A nanobody against RNA polymerase subunit Rpo11

The target is DNA-directed RNA polymerase subunit Rpo11: MRIIENKENRVVFETEETQTLLNLLVDRLWNEKGIKKVAYGSKHPFLEKMQLLVEGKNIKKSIEKACDSIIKDCNELLKKI

The starting nanobody, like the target numbered sequentially along its chain, is: QVQLQESGGGLVQAGGSLRLSCAASGSIYEILYTGWYRQAPGKQRELLASIISDGRINYADSVKDRFTISRDNAKNTVYLQINSLKPEDTAVYYCNSRFLLYNGWREGYWGQGTQVTVSS

Predicted complex (target, then binder):
């Protein structure tokens, strides 16, 4: 994952991650109070990587919490098998 | 670029009704999800009602017999009818909408909020 833009209230990432992983991350980001806008897609669906745009406050902390939530769910799954 | 605007809040007496609107403009192919939420001072934001692309609707138990969500796809607008209002319904009401755009991108937004104040 590569940062294309990093401003106070706006961050843009480029990633090789699947749409499925981005859907999960974005779903968790919506639980964070400071997030106002999230957008993702591909500029060229056949030739280019996915982009993820996040606008709002405390973006880094919100992404950290979203990732931690995903990791927590994975650990809970591991305990059950 | 998509824009999202809540409206319809205001001051109302207990027992009254309001219709809140969550209107979207832009190159929207489909509304994937809209949820209506509220947040009172010092409280957590709570989900009240949601509607997804196929028309399936969910309500929080606390409001399911007083609140009604509906959608007008021609206007890209989702409504929340809030009836039999009580002073404890006083809050800022927010919509969260998620869209599929004609360029294949997915975009989602929180609105700025609309104040609902219920006097006794």
């Amino acid at each position: 994952m590569r940062i294309i833009e990093n401003k106070e209230n706006r961050v843009v990432f480029e990633t090789e991650e699947t749409q499925t992983l981005l859907n999960l991350l974005v779903d968790r980001l919506w639980n964070e109070k400071g997030i106002k806008k999230v957008a993702y897609g591909s500029k060229h669906p056949f030739l280019e990587k996915m982009q993820l745009l996040v606008e709002g406050k405390n973006i880094k902390k919100s992404i950290e919490k979203a990732c931690d939530s995903i990791i927590k769910d994975c650990n809970e799954l591991l305990k059950k098998i | 670029q998509v824009q999202l605007q809540e409206s319809g809040g205001g001051l109302v007496q207990a027992g009254g009704s309001l219709r809140l609107s969550c209107a979207a403009s832009g190159s929207i192919y489909e509304i994937l999800y809209t949820g209506w939420y509220r947040q009172a001072p010092g409280k957590q934001r709570e989900l009240l009602a949601s509607i997804i692309s196929d028309g399936r609707i969910n309500y929080a138990d606390s409001v399911k017999d007083r609140f009604t969500i509906s959608r007008d796809n021609a206007k890209n607008t989702v409504y929340l009818q809030i009836n039999s209002l009580k002073p404890e319904d006083t809050a800022v009401y927010y919509c969260n909408s998620r869209f599929l755009l004609y360029n294949g991108w997915r975009e989602g937004y929180w609105g700025q909020g609309t104040q609902v104040t219920v006097s006794s």

The site spans a helix bearing target V26 and W30, a connecting loop, and a strand running from K36 to G41. The binder lays CDR3 along that strand, with backbone hydrogen bonds from its R106, G108 and framework W110 to target Y40, V38 and K36, respectively. Binder W105 covers target A39 through K43 and Q51, while binder R98 forms a salt bridge with target D27 and leans on W30.

All structures and binding outcomes here are computed, not measured. Each variant is built on the best design so far, the template, and every swap is in the binder.

Checked in silico, R106K/Y109W looks like a downgrade. Lysine keeps the backbone bond and packing with target Y40, tryptophan meets target K37 as tyrosine did, and binder E107 gains contact with K37. These contacts do not explain the drop, and the starting design remains the template.

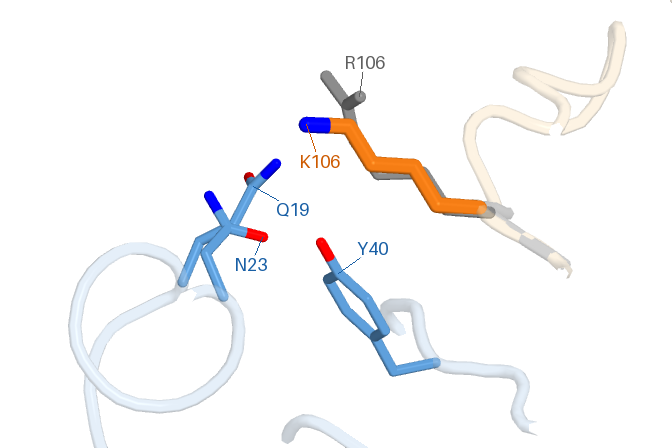
R106K near target Q19, N23 and Y40, with the old side chain gray, the new one orange and target residues blue. In every panel, a dashed line is a polar contact in that particular model; the text goes by what most predictions agree on, which may be fewer bonds.

With W105Y/R106D, the modelled complex seems far more loosely bound. The binder has no reliable placement, so new contacts cannot be read. Tyrosine offers less surface to the target patch around G41, and aspartate puts a short acid where arginine lay against Y40. Either could be responsible.

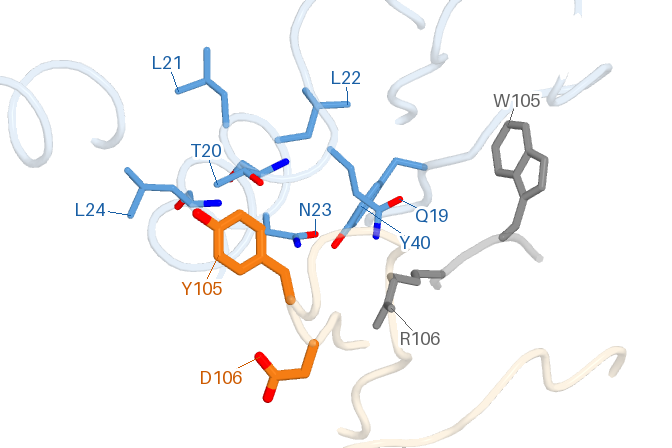
W105Y/R106D laid onto the template's pose, near target Q19 through L24 and Y40.

Introduced alone, R106P severely impairs predicted binding, leaving no dependable pose. Arginine pairs its backbone with target Y40. Proline lacks an amide hydrogen and restricts the chain, so it probably suits this strand pairing poorly.

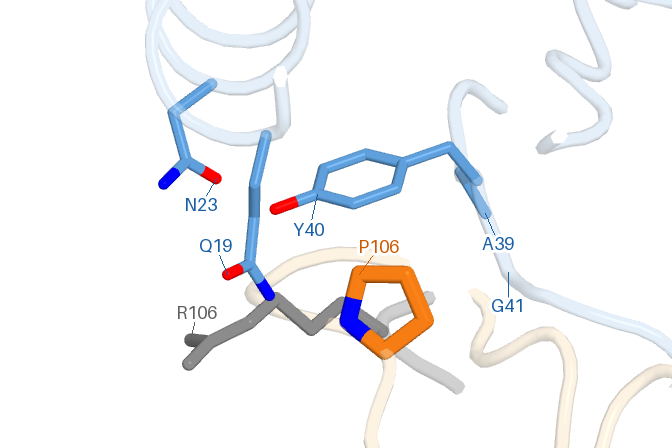
R106P beside target A39, Y40 and G41.

The variant carrying E107D/Y109E falls far short of the template in predicted binding, and its placement is uncertain. In the template, E107 touches target A39 and Y109 lies against target K37. Acids might seem natural partners for this lysine-bearing strand, but shortening one side chain and removing the other's ring may sacrifice packing.

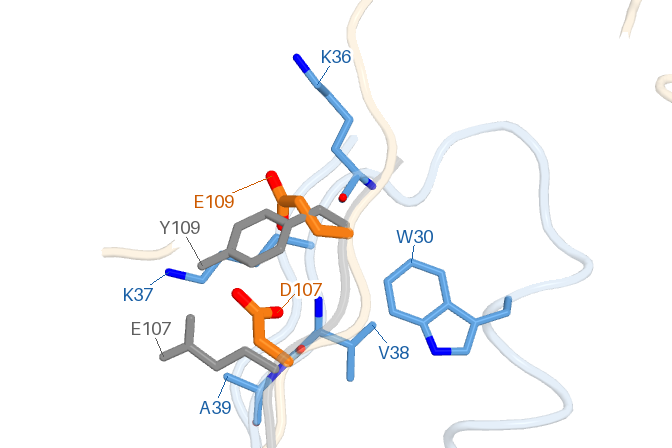
E107D/Y109E laid onto the template's pose, near target W30 and K36 through A39.

Next comes N96D, and what follows is a large predicted loss, with no settled complex. Binder N96 only grazes target W30. Aspartate is nearly the same size, so the likely cost is a charge in a sheltered spot beside the indole.

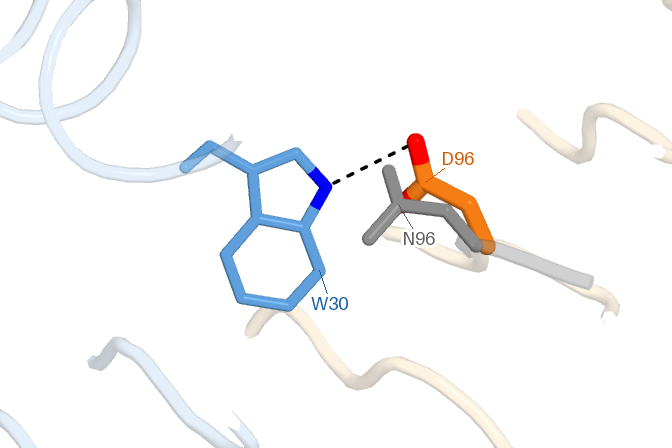
N96D beside target W30.

Under R98K, computed binding is much worse, and the docking becomes unreliable. Arginine reaches both target D27 and W30. Lysine preserves the charge, which suggests that the reach or flat shape of the guanidinium group matters here.

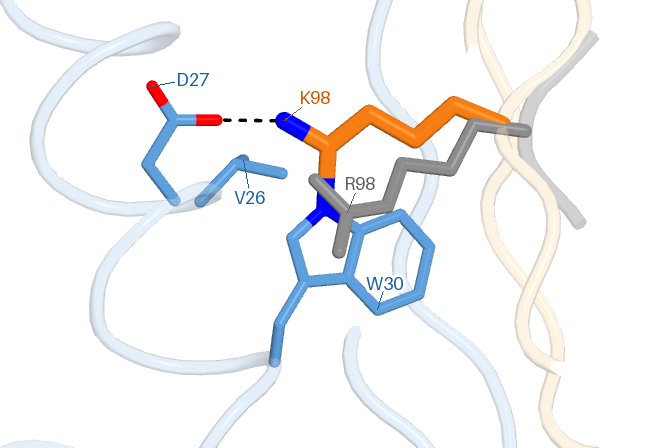
R98K near target V26, D27 and W30.

In silico, L32D/R106I looks like a major downgrade, without a trustworthy pose. Binder L32, in CDR1, has no stable target contact, though an acid there could disturb the binder's own loops. Isoleucine branches close to the backbone and may fit poorly against target Y40. The two effects cannot be separated.

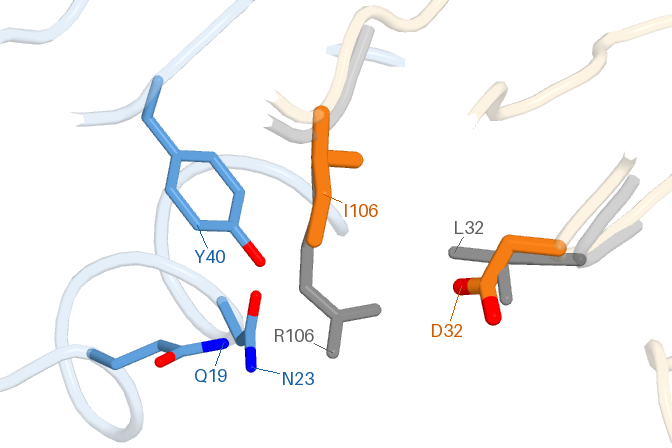
R106I, from the L32D/R106I variant, near target Q19, N23 and Y40.

With Y102E/R106Y, the modelled complex seems more tightly bound. Neither residue at 102 holds a steady target contact. Y106 keeps arginine's backbone bond and packing with target Y40, and adds packing against V26 and a hydrogen bond to W30, linking strand to helix. That makes it the plausible contributor, although the swaps arrive together. The gain comes despite binder R98 losing its salt bridge to target D27 and binder W105 losing target Q51. This variant becomes the template.

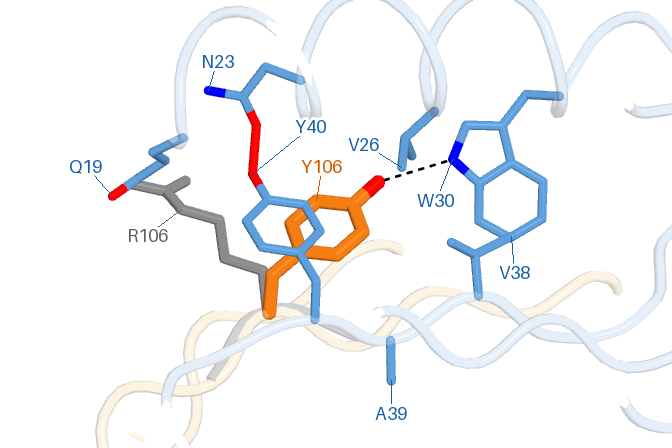
R106Y among target V26, W30, V38 and Y40.

Placed in this template, Y106E sharply weakens predicted binding, and no clear pose emerges. Glutamate replaces the ring between target V26 and Y40 with a charge, probably a poor match for those largely nonpolar surfaces.

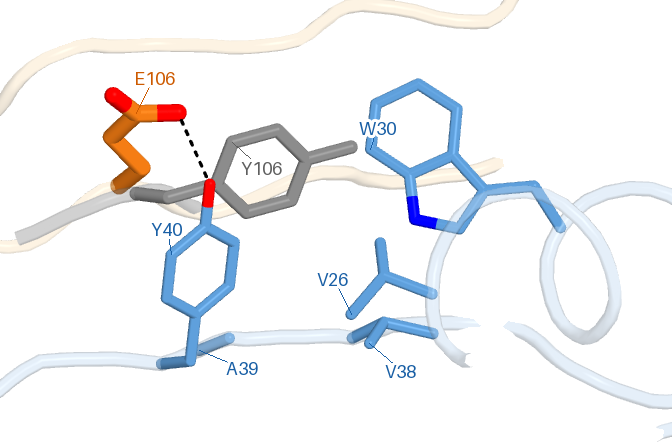
Y106E near target V26, W30 and Y40.

The binder carrying Y33G/Y106Q is predicted to underperform the template badly, with its position unresolved. Glutamine can hydrogen-bond but cannot reproduce a ring's packing against target V26 and Y40. Binder Y33 has no consistent target contact, yet glycine there could loosen CDR1, so the cause stays ambiguous.

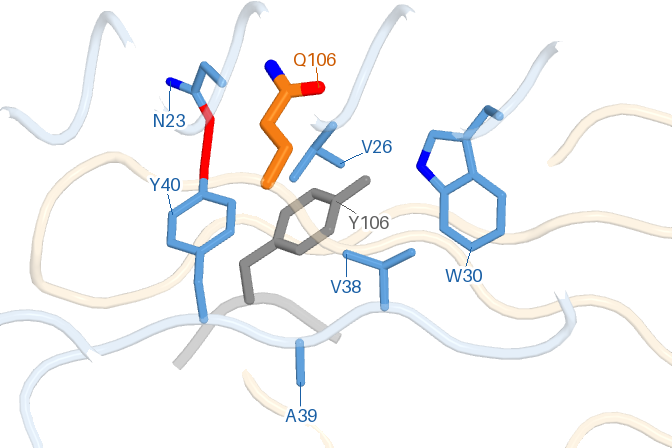
Y106Q, from Y33G/Y106Q, laid onto the template's pose near target V26, W30 and Y40.

Changing the binder by Y106I brings a steep predicted decline and no credible placement. Hydrophobicity alone evidently does not suffice. Isoleucine lacks tyrosine's reach, its flat face and the hydroxyl that can bond to target W30.

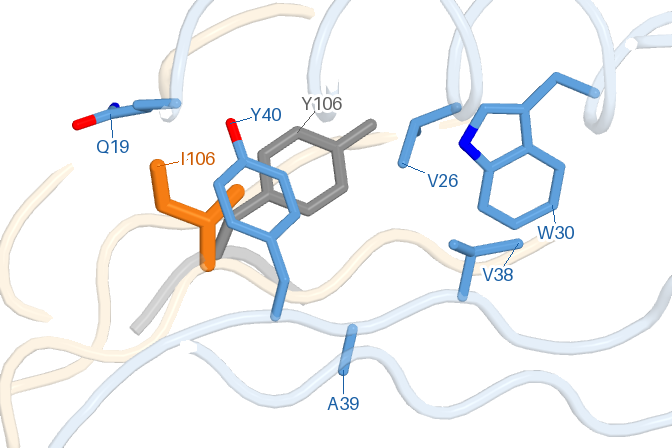
Y106I near target V26, W30, V38 and Y40.

Under G108V, computed binding is better. Glycine offered only a backbone bond to target V38; valine keeps it and adds packing against target W30. Valine also favors strand geometry, so it may steady CDR3 while filling space beside the indole. Binder Y37 and N96 now lie against W30 too, and W105 regains target Q51. In exchange, binder R98 slips back from W30, and Y106 gives up its V26 contact and its hydrogen bond to W30. G108V is carried forward into the template.

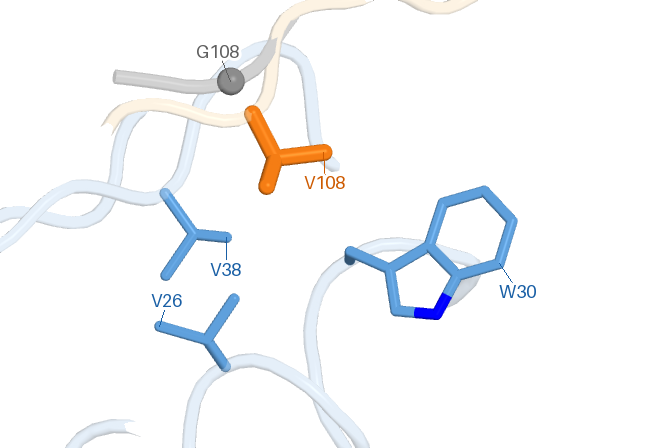
G108V near target V26, W30 and V38.

Tested computationally, R98W looks like a large step down, with no convincing pose. By now arginine only brushes target W30, so lost contacts explain little. A bulky, rigid indole may crowd the helix or the binder's own loop.

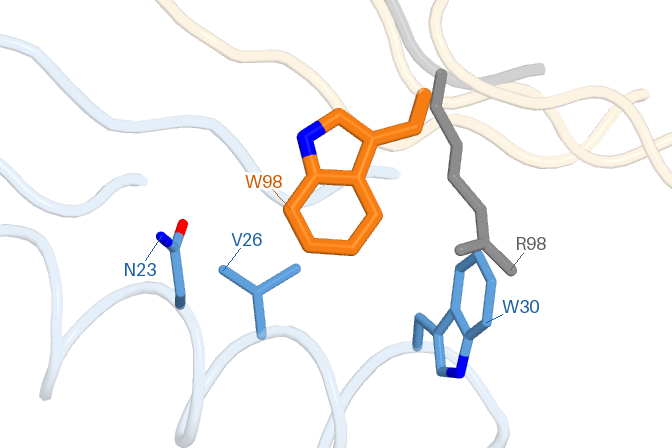
R98W near target N23, V26 and W30.

With Y106R, the modelled complex seems far looser, and its arrangement is uncertain. This restores the starting residue, which paired with target Y40 just as tyrosine does. Alongside E102 and V108, then, the tyrosine side chain itself appears important, even without its earlier hold on the helix.

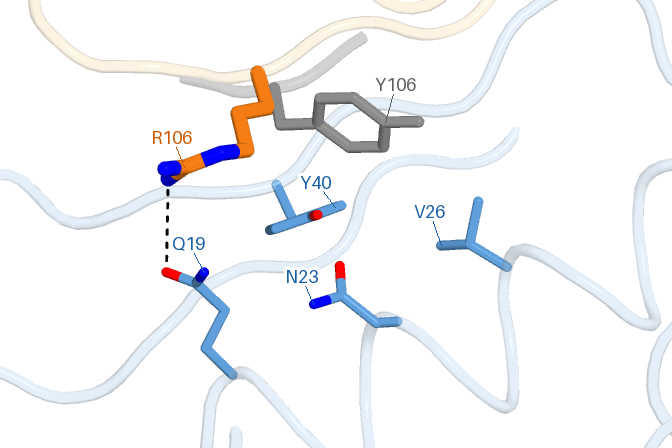
Y106R near target N23, V26 and Y40.

Introducing W105F greatly impairs predicted binding and leaves the binder without a well-defined position. Tryptophan spreads over target A39, Y40, G41 and Q51. Glycine leaves the strand's surface exposed there, and a smaller ring probably covers too little of it.

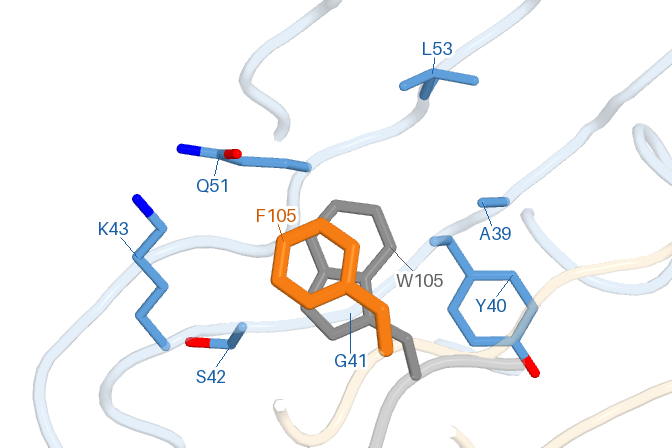
W105F near target A39, Y40, G41 and Q51.

The variant carrying Y106W trails the template by a wide margin in predicted binding, with no secure pose. Tyrosine pairs with target Y40 and rests against it. Aromatic character is apparently not enough, and the wider indole may not fit while the backbone stays paired.

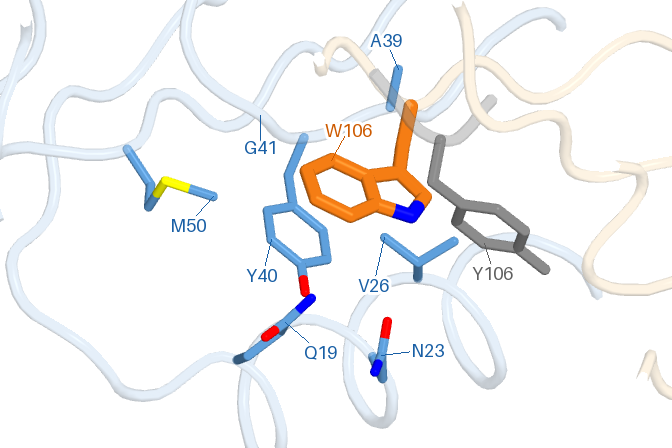
Y106W near target N23, V26, Y40 and M50.

The best design overall is Y102E/R106Y/G108V, which has a confidently modelled interface and is predicted to bind far better than the start: QVQLQESGGGLVQAGGSLRLSCAASGSIYEILYTGWYRQAPGKQRELLASIISDGRINYADSVKDRFTISRDNAKNTVYLQINSLKPEDTAVYYCNSRFLLENGWYEVYWGQGTQVTVSS

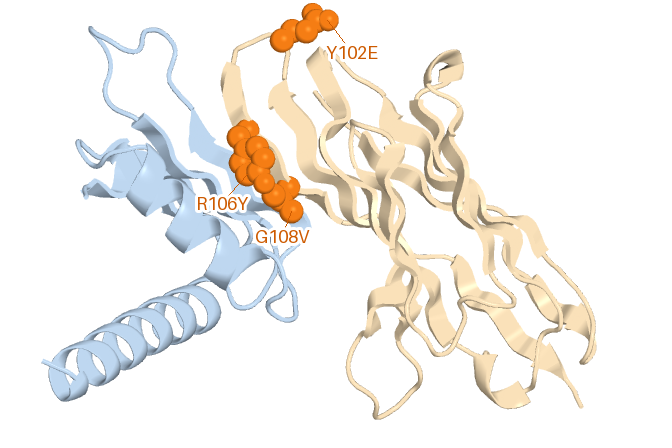
The whole final complex, target pale blue and binder pale orange, with side chains that differ from the start as orange spheres.

For this target, the predictions favor a binder that pairs along the exposed strand and surrounds W30. Binder positions 106, 108 and 110 supply the backbone bonds to target Y40, V38 and K36. The preferred side chains are tryptophan at 105 to cover the patch around target G41, tyrosine at 106 against Y40, and a compact hydrophobic valine at 108 against W30. Binder Y37, a neutral N96 and W110 complete the packing around that indole.

Toward the edge, binder E107 forms a salt bridge with target K37, Y109 lies against target K36 and K37, and framework R45 hydrogen-bonds to target N31, though none of these is tested alone. Binder E102 comes along without a demonstrated role. Arginine remains the favored residue at 98, even without its salt bridge.

The predictions argue against a smaller ring at 105, an acid at 96, lysine or tryptophan at 98, and the paired swap E107D/Y109E. At 106 they disfavor proline, glutamate, isoleucine, tryptophan and a return to arginine. Similar charge or aromaticity is a poor guide here, as the modelled site seems to depend on close shape fit.